# Substitutions in a minibinder against a DUF1540 protein

The target was a DUF1540 domain-containing protein from *Clostridium*.

Target sequence: MTKLTCNANGCVNNIGGYCTARYIDINIKQENEKDKDLIFCSTFGERNLAEALREFGNVNLGGAIEQALNPDEVVLTPFVNCIAYKCLYNDNGRCEAKNVMIASLNKEGTKPYCETYE

Starting binder sequence: SQMARYVAQTAREARRLLRKVRDRESRRYLRRLHRAARRVQRGEATVEDAVQARLDYMNHLQRKHRELRAQQ

Predicted complex (target, then binder):
């Protein structure tokens, strides 16, 4: 089982550094020809009603409860779809890394990117 | 409709979780969620009401997680 943690604590799906989504999509953003590709979580949404509505069917509520009861280990992990096909861990659009870390480019936790990308 | 299925699923999950969760405050949020989802199914509330109730519960879990971490 892939273990995923996420520092984007501004995300509607973030509970204590764990992701409550059933599925996440990781996309590529290239800011210009000379910059490295930014591998980011496109499922991210801020903690408001509109984003909660968009994600309403994508929350693993039962898993979120189980994770809250086990604060010291990852027991809840989304399926990770990723179009970074050149990544070492990418297997036909699915992330097969044993551990995935999503970090945030800002302090507000609203700019998620995949730190595990190789 | 797909949203109606999600609301029904939410009602079932909230009821199931009320059998497992013992924390009084968490149960209060789950009861509100279950009630909101049921009212949507009966046409007495909007989908947004159920979404807000679940968001409230998830925010409660976030606060509770922070509290548990602070005690360590």
């Amino acid at each position: 089982m892939t273990k995923l943690t996420c520092n984007a604590n501004g995300c509607v799906n973030n509970i204590g550094g764990y992701c409550t989504a059933r599925y996440i999509d990781i996309n590529i953003k290239q800011e210009n020809e000379k910059d490295k590709d930014l591998i980011f979580c496109s499922t991210f949404g801020e903690r408001n009603l509109a984003e909660a509505l968009r994600e309403f069917g994508n929350v693993n509520l039962g898993g979120a409860i189980e994770q809250a009861l086990n604060p010291d280990e990852v027991v809840l992990t989304p399926f990770v779809n990723c179009i970074a096909y050149k990544c070492l861990y990418n297997d036909n659009g699915r992330c097969e890394a044993k551990n995935v870390m999503i970090a945030s480019l800002n302090k507000e936790g609203t700019k998620p990117y995949c730190e595990t990308y190789e | 409709s797909q949203m109606a299925r999600y609301v029904a699923q939410t009602a079932r999950e909230a009821r199931r979780l009320l059998r497992k969760v013992r924390d009084r405050e968490s149960r209060r949020y789950l009861r509100r969620l279950h009630r909101a989802a049921r009212r949507v199914q009966r046409g007495e509330a909007t989908v947004e009401d159920a979404v807000q109730a679940r968001l409230d519960y998830m925010n409660h879990l976030q606060r509770k997680h922070r509290e548990l971490r602070a005690q360590q």

All structures and effects on binding described here were predicted by computation, not measured in a laboratory.

## Methionine 3 to valine

Changing binder methionine 3 to valine gave a mutant that ranked lower than the starting design. Met3, early in helix 1, had rested against target Leu53 and Phe56, whereas valine made no lasting contact. The shorter side chain probably could not reach this hydrophobic patch. Methionine was kept.

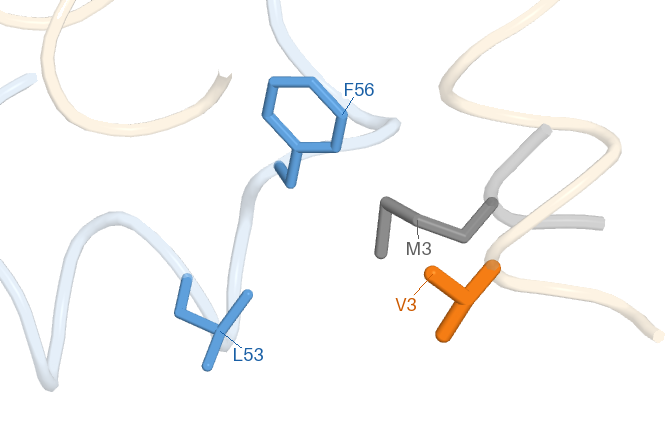
Methionine 3 to valine beside target Leu53 and Phe56, with the old side chain gray, the new one orange and target residues blue. Here and below, any dashes link polar atoms that lie close in one sampled model; only those that persist from model to model count as bonds in the text.

## Valine 7 to phenylalanine and arginine 54 to tryptophan

Valine 7 to phenylalanine, combined with arginine 54 to tryptophan, ranked lower than the start and was discarded. In helix 1, Phe7 lay against target Phe56, which valine had only grazed. In helix 3, Trp54 kept arginine's contacts with target Phe56, Val59 and Leu61 and added Ala64, but lost the hydrogen bond to the Phe56 backbone. Although contacts formed elsewhere, binder Leu17 and Tyr57 parted from target Leu61. The added bulk may have disturbed the neighboring fit.

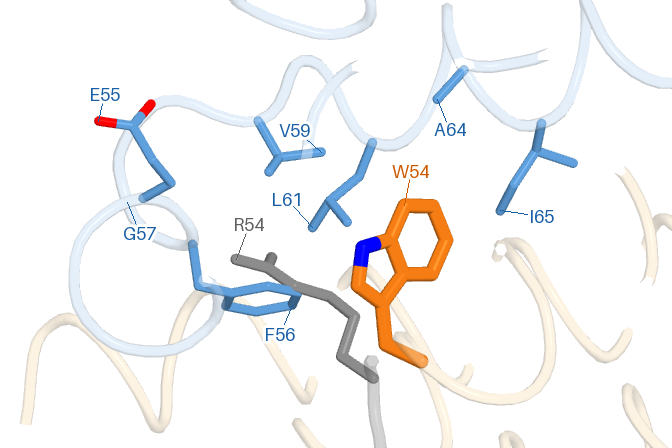
Arginine 54 to tryptophan among target Phe56, Val59, Leu61 and Ala64.

## Aspartate 49 to glutamate and histidine 65 to glutamine

With aspartate 49 to glutamate and histidine 65 to glutamine, both in helix 3, the binder ranked higher and became the best design so far. Neither acid at position 49 engaged the target steadily. Gln65 preserved histidine's hydrogen bond to the target Gly16 backbone and its contacts with Gly16 and Pro71, while also reaching Ile15 and Ala68. A flexible amide may suit this site better than a ring, although neither substitution was tested alone.

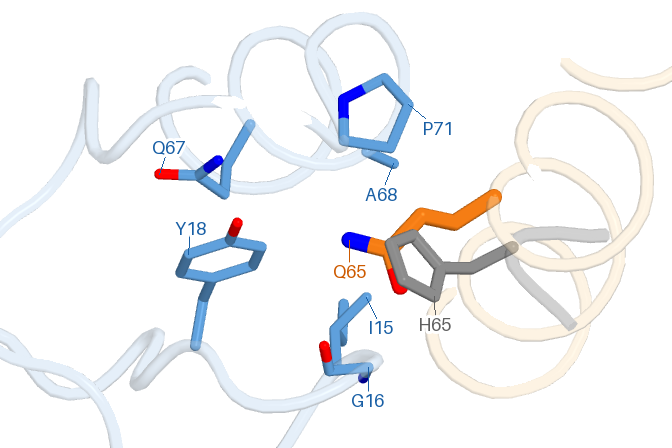
Histidine 65 to glutamine near target Ile15, Gly16, Ala68 and Pro71.

## Tyrosine 6 to leucine and threonine 10 to tryptophan

The mutant carrying tyrosine 6 to leucine and threonine 10 to tryptophan ranked far lower than the best design so far. Both original helix 1 residues had touched target Phe56, and Tyr6 also met Gly57. The mutant could not be placed reliably on the target, so its contacts were unknown. Tryptophan may have been too large for threonine's space. Both substitutions were dropped.

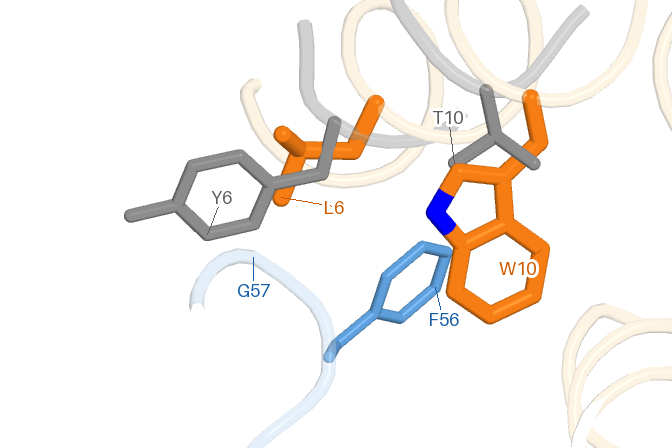
Tyrosine 6 to leucine and threonine 10 to tryptophan, with target Phe56 and Gly57.

## Arginine 54 to tryptophan and glutamine 65 to arginine

Pairing arginine 54 to tryptophan with glutamine 65 to arginine lowered the rank, and neither was retained. Trp54 covered the same hydrophobic residues as arginine but gave up hydrogen bonds to the backbone of target Ala52 and Phe56. Arg65 bonded to the backbone of target Pro71 instead of Gly16 and lost touch with Ile15 and Ala68. Either could have been responsible, though Trp54 had now appeared in two lower-ranking mutants.

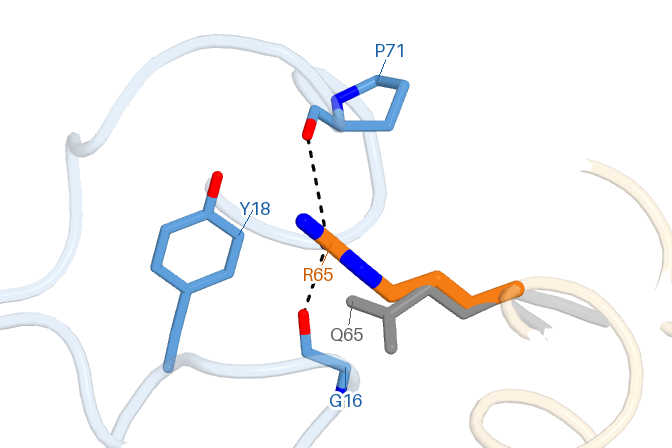
Glutamine 65 to arginine near target Gly16, Tyr18 and Pro71, with the old binder laid onto the new pose.

## Alanine 50 to leucine

Alanine 50 to leucine, on its own, ranked far lower than the best design so far and was set aside. In helix 3, alanine had just brushed target Phe56. Leucine made fuller contact with that residue, but binder Thr10 lost its own. A plausible reading is that the small alanine left room for Phe56 to settle between helices 1 and 3, and leucine crowded that space.

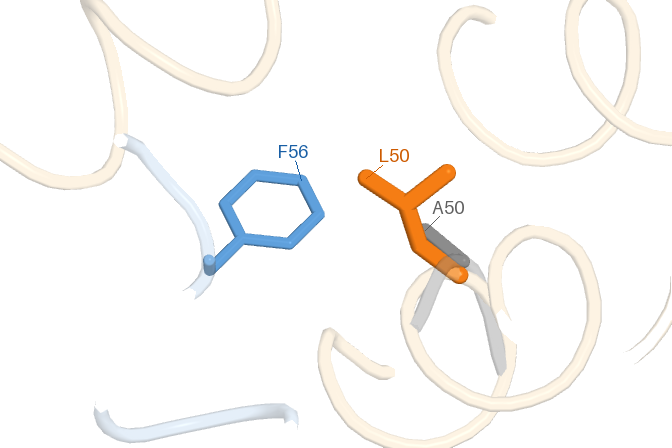
Alanine 50 to leucine beside target Phe56.

## Glutamate 13 to leucine and leucine 17 to isoleucine

Two helix 1 substitutions, glutamate 13 to leucine and leucine 17 to isoleucine, together ranked far lower and were rejected. Glu13 had formed a salt bridge with target Arg22, which uncharged leucine exchanged for contacts with Leu61 and Gly62. Position 17 shifted from those two target residues to Ile65. Despite gains elsewhere, binder Val21, Leu33 and Lys64 lost contacts. The cost may have come from the missing charge pair or from the different shape of β-branched isoleucine.

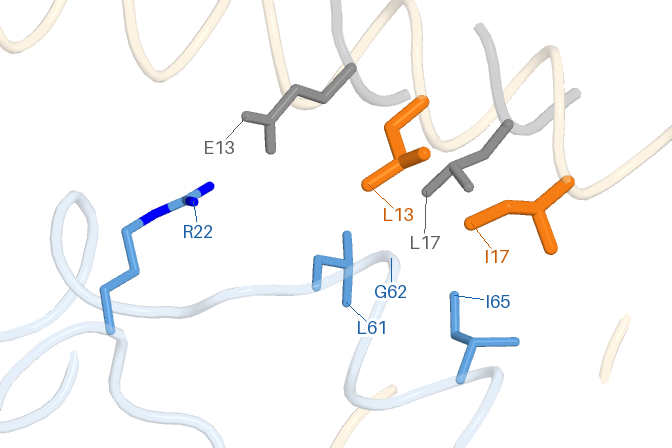
Glutamate 13 to leucine and leucine 17 to isoleucine, with target Arg22, Leu61, Gly62 and Ile65.

## Alanine 50 to aspartate and leucine 68 to aspartate

Introducing alanine 50 to aspartate and leucine 68 to aspartate sent the rank far lower, and neither was kept. No dependable arrangement of the complex emerged. Ala50 had been close to target Phe56, while Leu68, late in helix 3, had leaned on target Leu69 and Pro71. Burying a carboxylate against nonpolar groups is costly, which could explain trouble at either site.

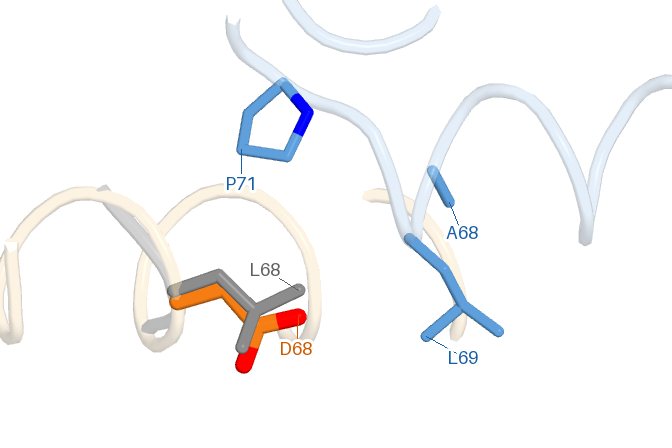
Leucine 68 to aspartate near target Ala68, Leu69 and Pro71, with the mutant laid onto the earlier design's pose.

## Serine 26 to threonine and glutamine 62 to leucine

Serine 26 to threonine with glutamine 62 to leucine ranked higher, making this mutant the best design so far. In helix 2, Thr26 settled against target Ile65, which serine had scarcely reached. In helix 3, Leu62 met target Ile15, as glutamine had. Both substitutions put more nonpolar surface beside an isoleucine, a likely benefit that could not be divided between them. Among other shifts, binder Gln65 gained a hydrogen bond to the target Ile15 backbone, and binder Asn59 lost one to target Arg47.

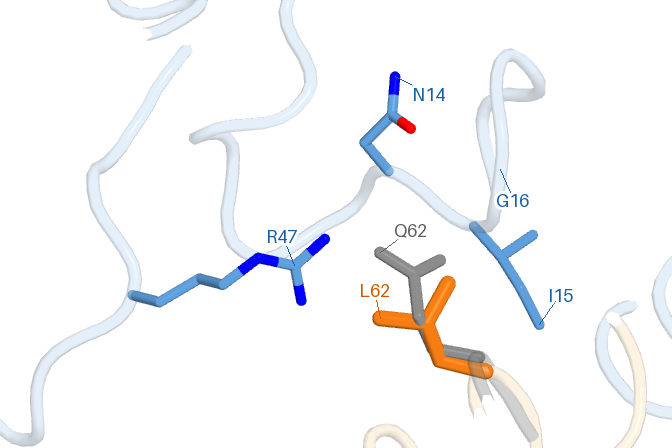
Glutamine 62 to leucine near target Asn14, Ile15, Gly16 and Arg47.

## Arginine 54 to glutamine

The single substitution of arginine 54 to glutamine ranked higher and was carried forward. Glutamine still touched target Phe56, Val59 and Leu61 and bonded to the Phe56 backbone, though the bond to Ala52 disappeared. The contacts alone therefore did not explain the gain. Perhaps a compact, neutral amide was easier to bury in these hydrophobic surroundings than a charged guanidinium group.

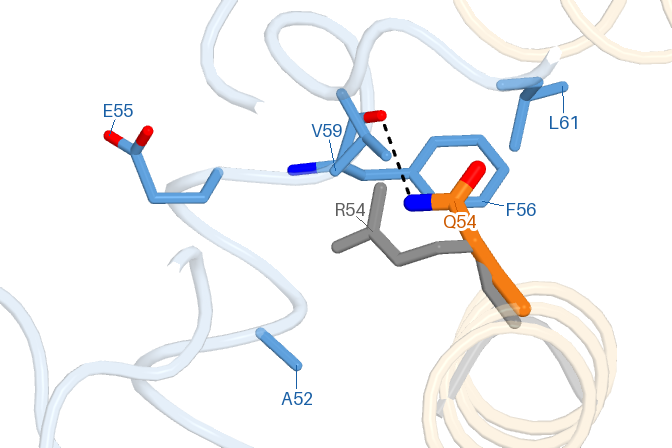
Arginine 54 to glutamine among target Ala52, Phe56, Val59 and Leu61.

## Alanine 50 to leucine and leucine 61 to methionine

When alanine 50 to leucine accompanied leucine 61 to methionine, the binder ranked far lower, and both were discarded. Position 50 touched target Phe56 before and after. Farther along helix 3, binder Met61 kept leucine's contact with target Ile65 but traded Ala64 for Ala68. These modest changes did not account for the drop. Since Leu50 had caused a large fall alone, it was the likelier cause, leaving methionine's effect uncertain.

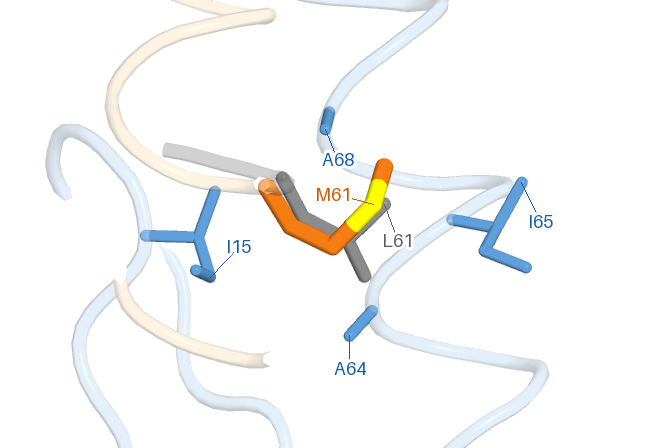
Binder leucine 61 to methionine near target Ile15, Ala64, Ile65 and Ala68.

## Arginine 69 to tyrosine

Arginine 69 to tyrosine ranked lower than the best design so far, so arginine stayed. From the end of helix 3, it had hydrogen-bonded to the backbone of target Gly16 and Pro71. Tyrosine only skimmed Pro71 and Asp72, and binder Gln65 also lost its bond to target Ile15. Arginine's reach and multiple donors apparently let it bridge two target loops in a way that a rigid phenol could not.

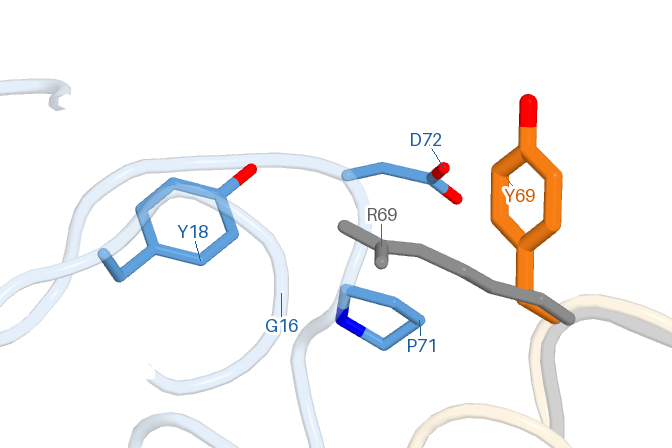
Arginine 69 to tyrosine beside target Gly16, Tyr18, Pro71 and Asp72.

## Valine 7 to alanine and glutamine 65 to tyrosine

A mutant with valine 7 to alanine and glutamine 65 to tyrosine ranked lower and was not adopted. Position 7 remained at the fringe of target Phe56. Tyr65 added contact with target Gly16 and Pro71 and kept the Gly16 backbone bond, but lost the one to Ile15. Binder Arg69 also let go of Gly16, suggesting that the ring interfered with its neighbor, though an effect of Ala7 could not be excluded.

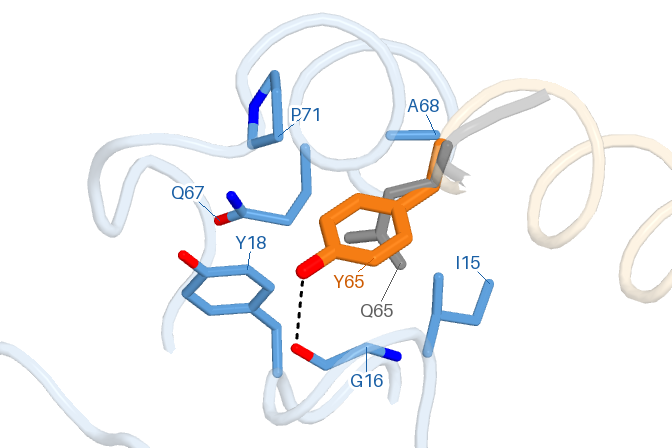
Glutamine 65 to tyrosine among target Ile15, Gly16, Ala68 and Pro71.

## Valine 21 to glycine and leucine 33 to tyrosine

Valine 21 to glycine plus leucine 33 to tyrosine ranked lower, leaving the best design so far unchanged. Glycine removed a faint contact between a binder loop and target Ile65. In helix 2, Tyr33 retained contact with target Leu61 and extended to Phe56, which binder Thr10 no longer touched. Crowding around Phe56 or a looser loop may have outweighed the contacts gained elsewhere.

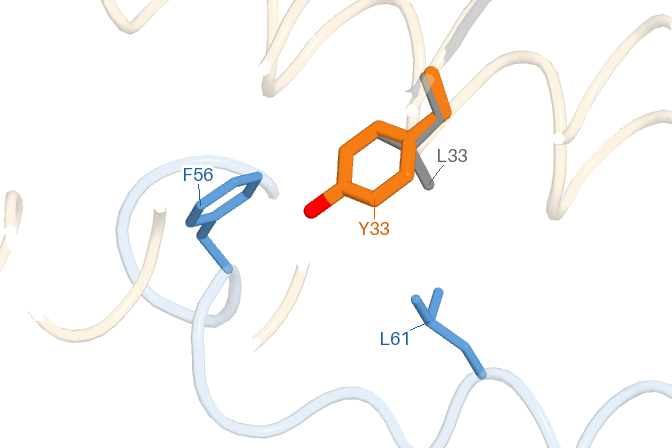
Leucine 33 to tyrosine beside target Phe56 and Leu61.

## Methionine 58 to tryptophan and glutamine 72 to lysine

The binder ranked lower with methionine 58 to tryptophan and glutamine 72 to lysine, and neither was carried forward. Midway along helix 3, Met58 had nestled among target Ile15, Thr20, Val59 and Ala64. Tryptophan left the last two, lying along target Val12 to Ile15 and Arg47 and hydrogen-bonding to Thr20. At the binder's tail, Lys72 turned a marginal contact with target Asp72 into a salt bridge. The new polar interactions may not have repaid the loss of methionine's hydrophobic fit.

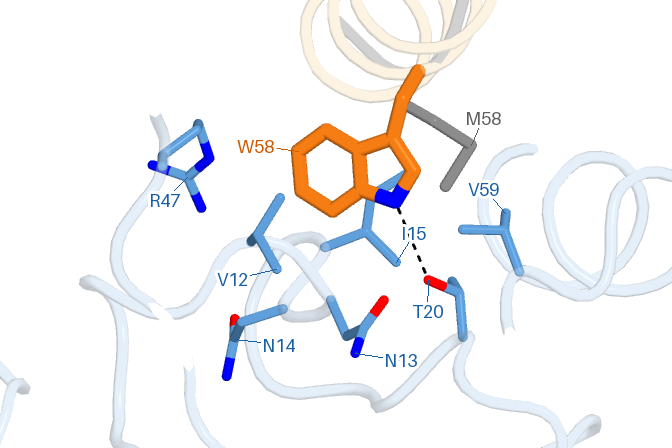
Methionine 58 to tryptophan among target Val12, Ile15, Thr20, Arg47 and Val59.

## Tyrosine 6 to aspartate and glutamine 65 to serine

Tyrosine 6 to aspartate with glutamine 65 to serine ranked about level with the best design so far and did not replace it. Asp6 maintained tyrosine's contacts with target Phe56 and Gly57. Ser65 touched only target Ala68, losing the backbone bonds to Ile15 and Gly16, while binder Leu61 picked up contact with Ile15. Either the tyrosine ring and those bonds were dispensable, or the two substitutions offset each other.

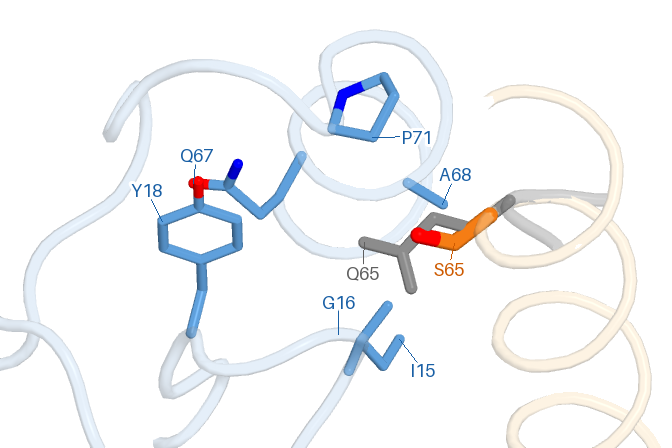
Glutamine 65 to serine near target Ile15, Gly16 and Ala68.

## The final design and what the target favors

The best design overall carried serine 26 to threonine, aspartate 49 to glutamate, arginine 54 to glutamine, glutamine 62 to leucine and histidine 65 to glutamine. It ranked far higher than the start, and its interface was predicted with confidence.

Final binder sequence: SQMARYVAQTAREARRLLRKVRDRETRRYLRRLHRAARRVQRGEATVEEAVQAQLDYMNHLLRKQRELRAQQ

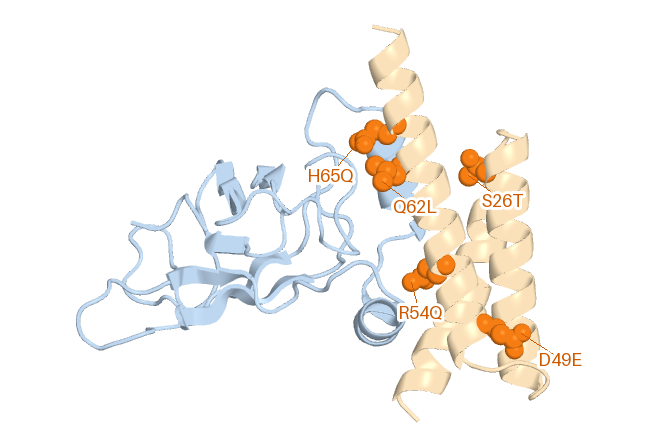
The final complex, with the target pale blue, the binder pale orange and side chains that differ from the start as orange spheres.

The predictions favored a largely hydrophobic face on helix 3, supported by helix 1. Binder Tyr6, Thr10, Ala50 and Val51 surrounded target Phe56, with position 50 best left small and Met3 preferred to valine. Binder Leu17, Leu33 and Tyr57 covered target Leu61, flexible Met58 and nonpolar Leu62 met target Ile15, and Leu68 lay against target Leu69 and Pro71.

Polar side chains were favored where they reached the target backbone: neutral glutamine at 54 and arginine at 69. Glutamine also suited position 65, although serine was tolerated in one pairing.

The predictions argued most directly against leucine at 50, and also against tyrosine at 69. Paired substitutions further suggested avoiding large aromatic residues at 10, 33, 54, 58 and 65, aspartate at 50 and 68, and the joint replacement of Glu13 and Leu17. Extra contacts often came with weaker predicted binding when they displaced existing ones.